# Review of a minibinder against peptidase inhibitor family I36

The target was a peptidase inhibitor family I36 protein from Catellatospora.

Target sequence: MRLLHKGLLATGAMVAALLASPVAAQATGTPVCPSSDGTGCLYAWTWYNNEGYQCSWFNSDGNWGDDCPEGLSGGFRNQASSLENQSSHGNYARLYFHPSYTGAWACVGPGEYWNDLSVKRFNRGSGRDGYNYVIDNEIAGFKWSTSCG

Starting binder sequence: LLEEISRRRKALNEEFRRLRREQGIPPGSYGASFRASFNRRNGRNARPSPEIAEVIRQYDAAKARQRRLRRLLRQ

The two are predicted to dock like this:
Amino acid sequence: MRLLHKGLLATGAMVAALLASPVAAQATGTPVCPSSDGTGCLYAWTWYNNEGYQCSWFNSDGNWGDDCPEGLSGGFRNQASSLENQSSHGNYARLYFHPSYTGAWACVGPGEYWNDLSVKRFNRGSGRDGYNYVIDNEIAGFKWSTSCG
Amino acid sequence: LLEEISRRRKALNEEFRRLRREQGIPPGSYGASFRASFNRRNGRNARPSPEIAEVIRQYDAAKARQRRLRRLLRQ
Repeated sequence: MRLLHKGLLATGAMVAALLASPVAAQATGTPVCPSSDGTGCLYAWTWYNNEGYQCSWFNSDGNWGDDCPEGLSGGFRNQASSLENQSSHGNYARLYFHPSYTGAWACVGPGEYWNDLSVKRFNRGSGRDGYNYVIDNEIAGFKWSTSCG
Repeated sequence: LLEEISRRRKALNEEFRRLRREQGIPPGSYGASFRASFNRRNGRNARPSPEIAEVIRQYDAAKARQRRLRRLLRQ
């Protein structure tokens, strides 16, 4: 289960008391990182240098078009310009050009922080659509993996 | 070409940070959106100042233009 509670937590002091813990901001209907200290998730931002709108994922998600956050038409697909892999267990985040883990991909190593996706490319999956394209504004989904393939 | 748009995006990001600091608005956190983070810190359904709103519009316009251009060029 990816979320502790939907619709919780943003509605004032009584909401904080109902949770009894320092819960990360959780938006209704969008994925958020469920861990209280923010670890174990991939984070992405619409601007360079971890600015702009933010989305986070605890689980693999092959379709960013349905996810995160309110105020972005079409979800987070093709919106990321920076990201950070906060995996605490050594997992790579495989970033895919197409939804459903298809197309070319690239890997963000555990603990890696990529503050400018305009200098990164989908450098895996030779022969697949999107191979060697610049990643900025082109990520459609990601998958956790123990290797980069 | 595409590098110029990237430099403009970075300059606008720095202007955004400067304006937030000057207006006493703390940086965004790991919230779901800029507006949600802004409202949480101000305790109301507040909106950015006109100066900050303009920088946001210019940044997002540059970002969208860069994506469109890159897709046309197939980098």

All structures and binding outcomes here were computed predictions, and none was tested by experiment.

## Around the target's Tyr48 and Tyr53

Step 1 made the replacements S6T+A32D. The binder's Ser6 had hydrogen-bonded to target Tyr48, and its Ala32 had grazed target Tyr53 and Gln54. Predicted binding moved upward relative to the start, and this became the working design. Thr6 only brushed the target and Asp32 made no lasting contact, but the binder shifted, pairing its Arg20 with target Glu51 and resting its Phe34 on target Gly52. These indirect gains may explain the improvement.

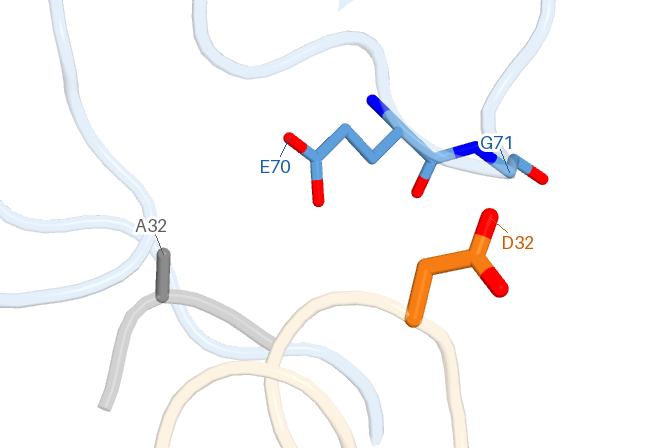
A32D near target Glu70 and Gly71, with the old side chain gray, the new one orange and target residues blue. In every panel, a dashed line is a polar contact in that particular model; some don't hold up in repeat predictions, and the text doesn't count them.

Step 2 tried K10E+I56L. Binder Lys10 had lain against target Tyr48 and formed a salt bridge with target Asp116, while binder Ile56 touched target Trp47. Recognition of the target was predicted to deteriorate sharply. Leu56 kept its contact, but Glu10 lost the bridge, and binder Asp60 lost its hydrogen bond to Trp47. Reversing a charge beside an acidic residue was the likelier cause.

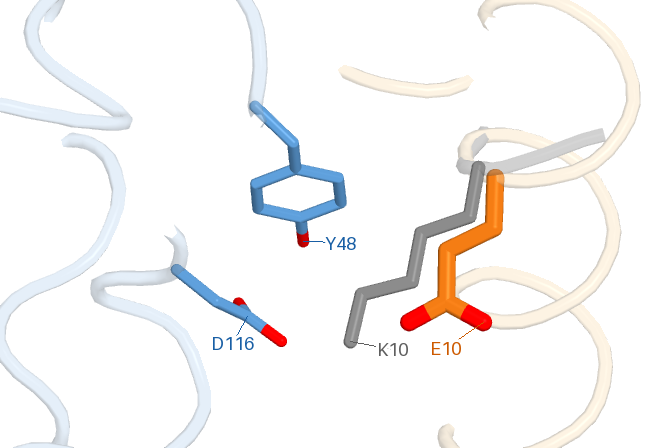
K10E beside target Tyr48 and Asp116.

Step 3, D32S+D60E, changed the binder's unengaged Asp32 and its Asp60, a hydrogen-bond partner of target Trp47. Modelled affinity slipped. Ser32 reached target Tyr53 and the Gln54 backbone, and Glu60 kept the bond, but binder Ser33 left Tyr53 and binder Tyr59 released the target's Tyr48 backbone. This exchange of contacts gave no clear explanation.

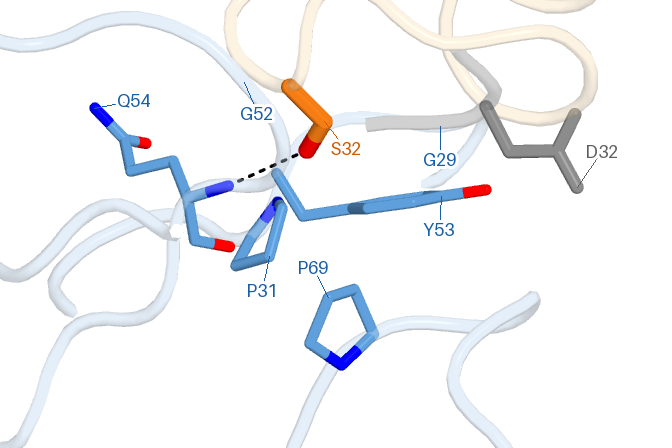
D32S with target residues including Gly52, Tyr53 and Gln54.

In step 4, D32S+F34S, the same loop replacement accompanied a change to binder Phe34, which had rested on target Gly52. Per the model, binding moved downward from the working design. Ser32 made a backbone hydrogen bond with Gly52, while Ser34 merely skimmed target Gln54. Losing the ring's broad surface may have hurt, though D32S had now featured in both this decline and the previous one.

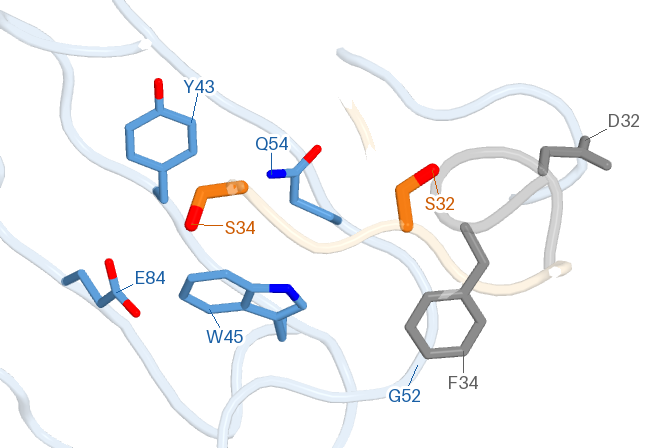
D32S+F34S near target Trp45, Gly52 and Gln54.

## The target's Trp47, Glu51 and Asp136 loops

Step 5 introduced R9D+R74Y. Binder Arg9 had hydrogen-bonded to target Tyr48 and Ser81 and paired with Asp136; binder Arg74 had met target Tyr133 and Glu138. Predicted recognition continued essentially unaltered. Asp9 scarcely reached Tyr48, whereas Tyr74 lay against Tyr133 and Glu138 and bonded to the target's Val134 backbone. The tyrosine may have offset the loss, or Arg9 mattered less than its contacts suggested.

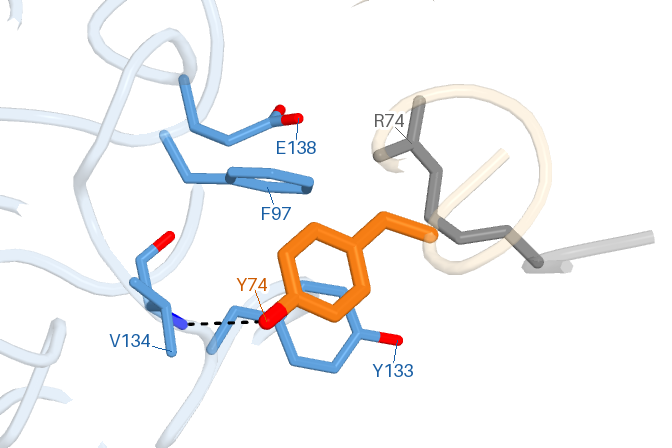
R74Y among target Phe97, Tyr133, Val134 and Glu138.

Step 6 was N13F+S33A. Binder Asn13 had hydrogen-bonded to target Glu51, and binder Ser33 had touched target Tyr53 and Gln54. Computed affinity was roughly preserved. Phe13 spread across target Trp47, Asn49 and Glu51, Ala33 disengaged, and binder Arg17 lost its salt bridge to Glu51. Added packing plausibly balanced the lost polar contacts.

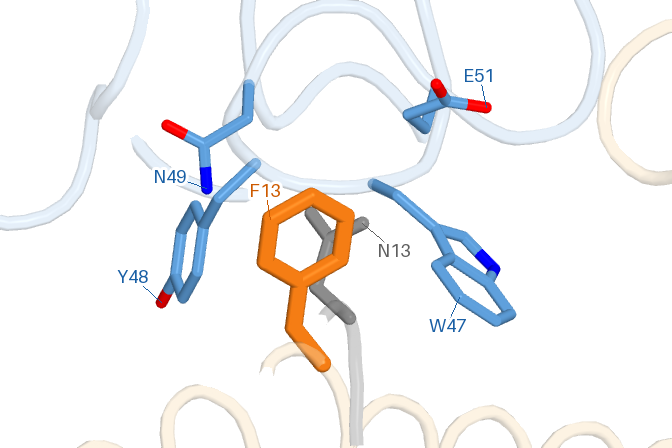
N13F beside target Trp47, Tyr48, Asn49 and Glu51.

Step 7 combined R9L+F34R+Y59F. Besides the binder's Arg9 network and Phe34 contact with target Gly52, it altered binder Tyr59, which leaned on target Trp47 and bonded to the Tyr48 backbone. Binding moved downward in the model. Leu9 lost the polar network, Arg34 met target Tyr53, and Phe59 kept only the packing. Binder Asp60 also released Trp47, so the cost could not be assigned to one replacement.

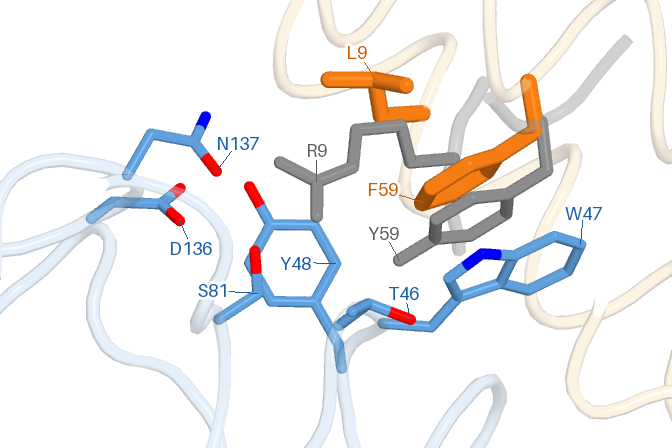
R9L+Y59F near target Trp47, Tyr48, Ser81 and Asp136.

Step 8, R9M+A36M+R67L, again changed binder Arg9, along with the contact-free Ala36 and with Arg67, which had touched target Asn78 and Asn137. Recognition was expected to continue much as before. Met9 lay against target Tyr48, Leu67 stayed on Asn137, and Met36 found no partner. Nonpolar packing, perhaps helped by new hydrogen bonds elsewhere, apparently sufficed in place of both arginines.

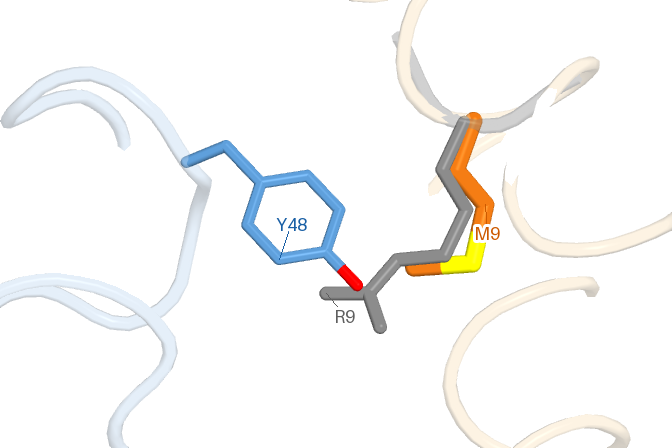
R9M next to target Tyr48.

Step 9 tested N13H+R67Q, at binder positions that had hydrogen-bonded to target Glu51 and the Asn137 backbone, respectively. Predicted affinity held about level. His13 kept the Glu51 bond and added contact with target Trp47, while Gln67 bonded to the target backbone at Asn78 and Asn137. Both new side chains can donate hydrogen bonds, which probably let them fill the old roles.

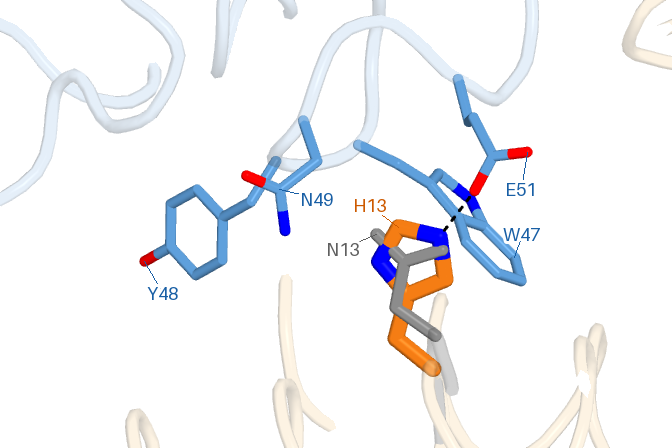
N13H with target Trp47, Tyr48, Asn49 and Glu51.

Step 10 applied R9E+R71L to binder arginines that had formed salt bridges with target Asp136 and Glu138. Modelled binding fell below that of the working design. Glu9 put a negative charge close to Asp136, and Leu71 only grazed target Asn78. Repulsion and the lost bridges may both have contributed, although the shorter aspartate had been tolerated at binder position 9 in step 5.

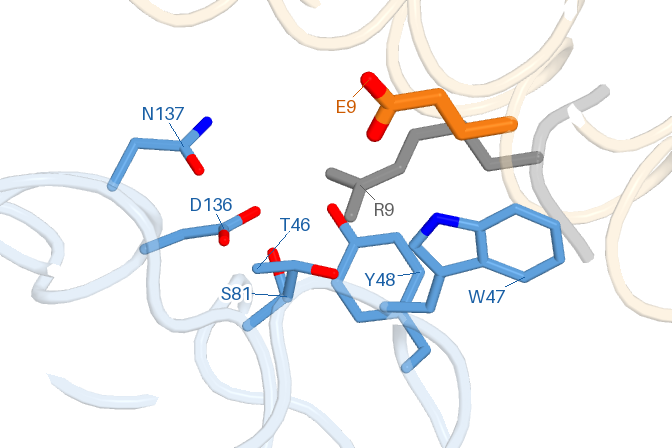
R9E near target Tyr48, Ser81 and Asp136.

Step 11 made S33K+D60E, where binder Ser33 had touched target Tyr53 and Gln54 and binder Asp60 had bonded to target Trp47. Recognition deteriorated in the prediction. Lys33 found no stable partner, Glu60 kept the bond, and binder Arg70 lost its salt bridge to target Asp136. Since Ala33 had also disengaged without a net penalty, the binder's repositioning may have mattered more than the lost loop contact.

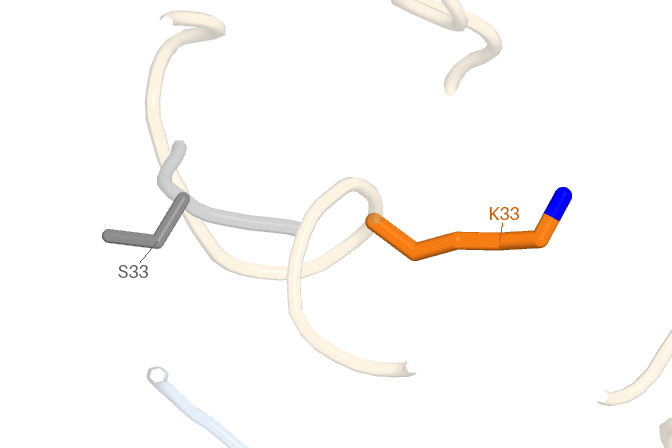
S33K, with no target residue near enough to draw.

Step 12 brought N13V+A36E+D60E. The binder's Asn13 and Asp60 had bonded to target Glu51 and Trp47, respectively, and its Ala36 had been free. Computed affinity climbed, and all three replacements entered the working design. Val13 lightly touched the target's Trp47 loop, Glu36 remained free, and Glu60 retained the bond. The contacts did not explain the gain, and D60E had also appeared in losing combinations.

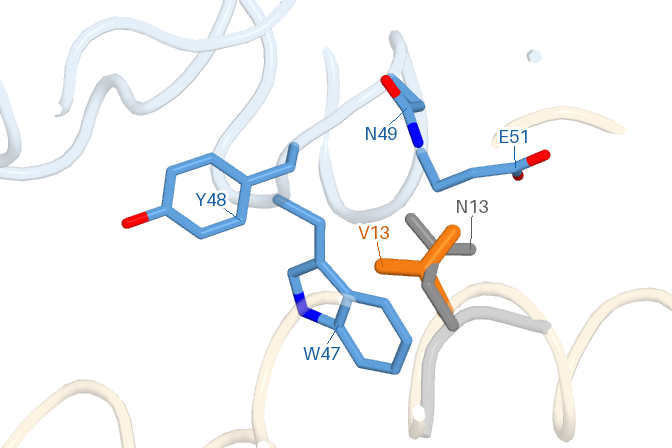
N13V facing target Trp47, Tyr48, Asn49 and Glu51.

Step 13 tried R9M+F34Y+Y59D. Binder Arg9 still held target Tyr48, Ser81 and Asp136, binder Phe34 now covered target Trp47, Gly52 and Tyr53, and binder Tyr59 also leaned on Trp47. Per the model, binding moved steeply downward. The binder could not be placed reliably, so no new contacts could be read. Met9 had been tolerated earlier, which cast suspicion on a charge beside Trp47 or the added hydroxyl at binder position 34.

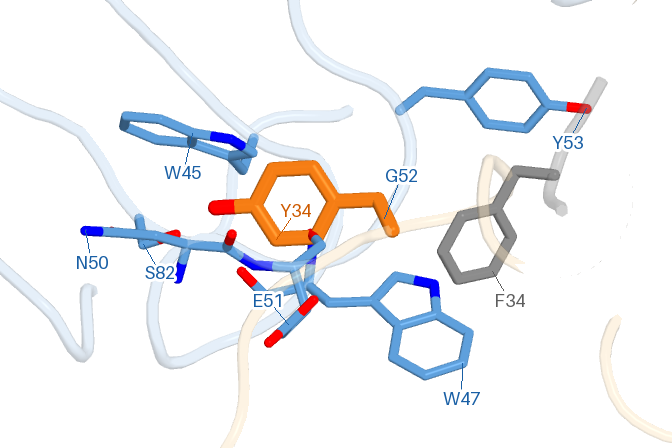
F34Y laid onto the earlier design's pose, near target Trp47, Gly52 and Tyr53.

Step 14, Y30F+Y59V, replaced binder tyrosines that had rested on target Trp45 and Trp47, respectively. Predicted recognition continued with little change. Phe30 moved onto target Trp47, Gly52 and Tyr53, and Val59 still touched Trp47 without bonding to the target's Tyr48 backbone. That hydrogen bond therefore seemed dispensable in this setting, where nonpolar contact remained.

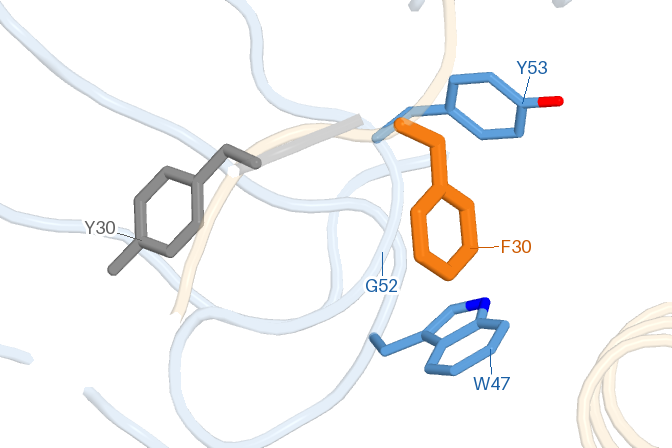
Y30F with target Trp47, Gly52 and Tyr53.

Step 15 combined R9Y+Q66E+R71I. The binder's arginines had paired with target Asp136 and Glu138, and its Gln66 had brushed target Tyr48 and Asp136. Expected affinity dropped sharply, and no dependable binding geometry emerged. Removing positive charges while adding a negative one opposite an acidic loop was a plausible cause, but there were no contacts to confirm it.

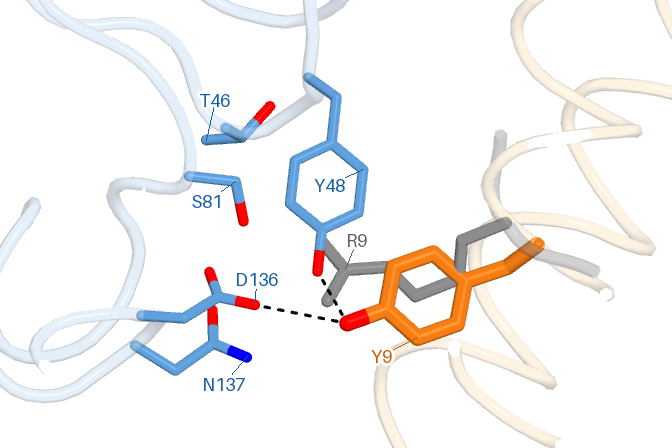
R9Y with target Tyr48, Ser81 and Asp136.

## The binder's central loop and second helix

Step 16 made F38L+R65F, at binder positions with no lasting target contact. Modelled binding moved upward, and the variant became the working design. Neither new residue engaged the target, but the binder settled differently: its Ser29 backbone bonded to target Gln54, its Tyr30 to target Glu84 and its Lys10 to target Ser118. Binder Arg70 and Arg71 lost their salt bridges. The benefit was presumably indirect, perhaps through how the helices presented the loop.

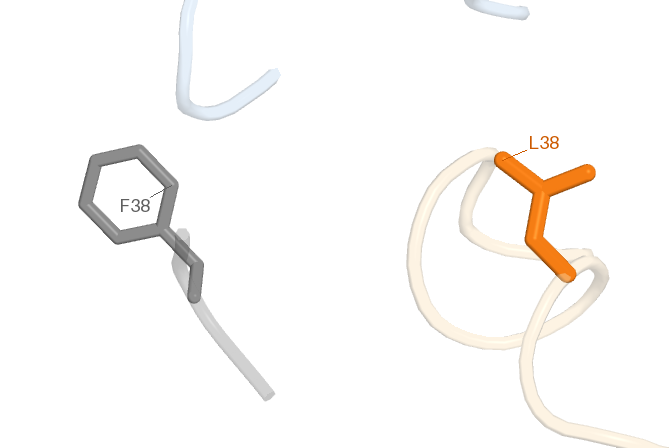
F38L, with no target residue within drawing distance.

Step 17 tested Y30N+Q66N. Binder Tyr30 had lain on target Tyr43 and Trp45 and hydrogen-bonded to Glu84 and Gln86, while binder Gln66 only skimmed the surface. Recognition was predicted to deteriorate severely. Asn30 and Asn66 made only glancing contacts, and binder Phe34 left target Trp47 and Tyr53. Asparagine was probably too small to replace the ring that anchored the loop, though Q66N could have contributed.

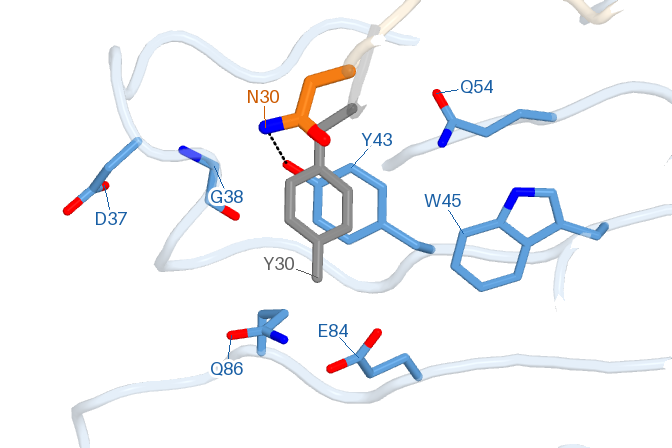
Y30N near target Tyr43, Trp45, Glu84 and Gln86.

Step 18 was G31E+Q66M. Binder Gly31 had bonded through its backbone to target Gln54, and binder Gln66 had grazed target Tyr48, Asp136 and Asn137. Computed affinity fell a long way. Both new residues hardly touched the target, the loop's bonds to Gln54 vanished, and binder Tyr30 came off target Tyr43 and Trp45. The loop may need glycine's small size or backbone freedom, although Gln66 again changed alongside it.

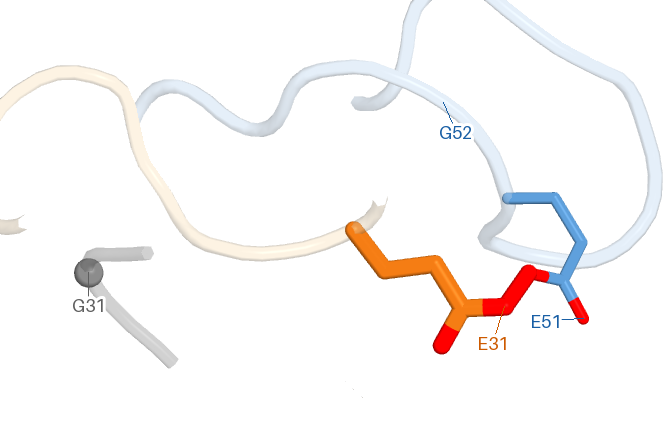
G31E beside target Glu51 and Gly52.

Step 19 introduced F34D+R35F+L38F. Binder Phe34 had covered target Trp47, Gly52 and Tyr53, binder Arg35 had brushed target Tyr53, Glu70 and Gly71, and binder Leu38 had been free. Predicted binding moved downward. Asp34 and Phe38 made no stable contact, Phe35 grazed Tyr53, and binder Tyr30 left target Trp45. A carboxylate probably suited this aromatic patch poorly, and restoring Phe38 may have undone part of the earlier rearrangement.

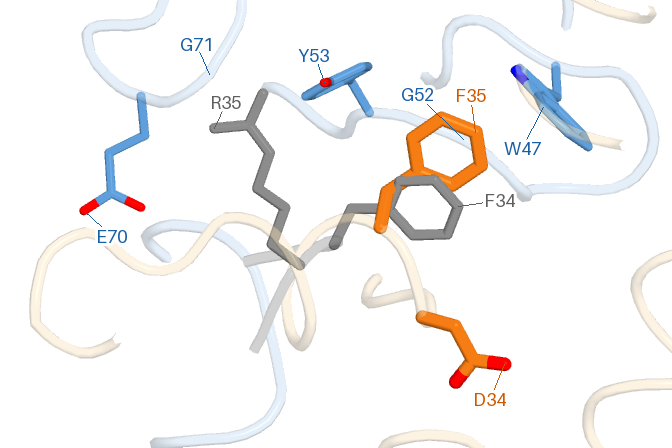
F34D+R35F near target Trp47, Gly52, Tyr53 and Glu70.

## The whole interface

The best design came from step 16 and carried S6T+N13V+A32D+A36E+F38L+D60E+R65F. It was predicted to bind far better than the start, with a confidently modelled interface.

Final binder sequence: LLEEITRRRKALVEEFRRLRREQGIPPGSYGDSFRESLNRRNGRNARPSPEIAEVIRQYEAAKAFQRRLRRLLRQ

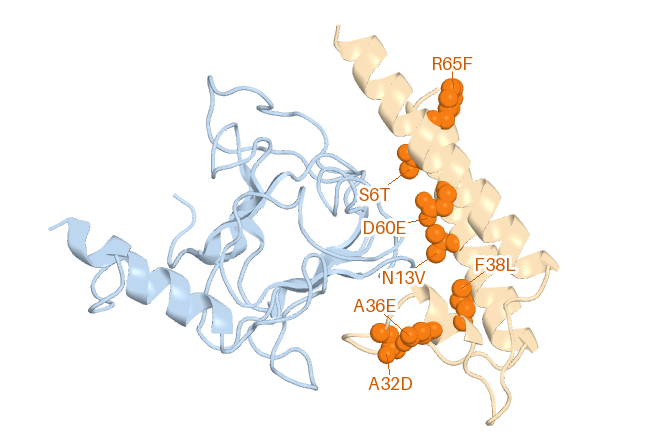
The final complex, with the target pale blue, the binder pale orange and side chains that differ from the start as orange spheres.

The predictions favored a nonpolar surround for target Trp47, supplied by binder Val13, Phe16, Phe34, Ile56 and Tyr59, with an acidic hydrogen-bond acceptor at position 60. Every variant that replaced Phe34 fared worse, whereas position 13 accepted varied side chains and position 59 accepted valine. In the binder's loop, they favored an aromatic residue at 30, glycine at 31 and backbone hydrogen bonds to target Gln54.

They also favored positive side chains facing the target's acids: binder Lys10 at target Asp116, and binder Arg17 and Arg20 at target Glu51. Binder Lys63 hydrogen-bonded to target Thr46, Gln79, Ser81 and Asn137 but was never varied. The binder's Arg9, Arg67 and Arg74 were replaceable in some combinations, without a net gain.

The models argued against acids at binder positions 10, 31, 34 and 59, serine at 32, and removing Arg9 and Arg71 together. Replacing Gln66 also warranted caution, since it always accompanied a large predicted loss. Because every step changed several residues, these preferences remained inferences. The predicted gains came from combinations that left the main aromatic and basic residues in place and changed those around them.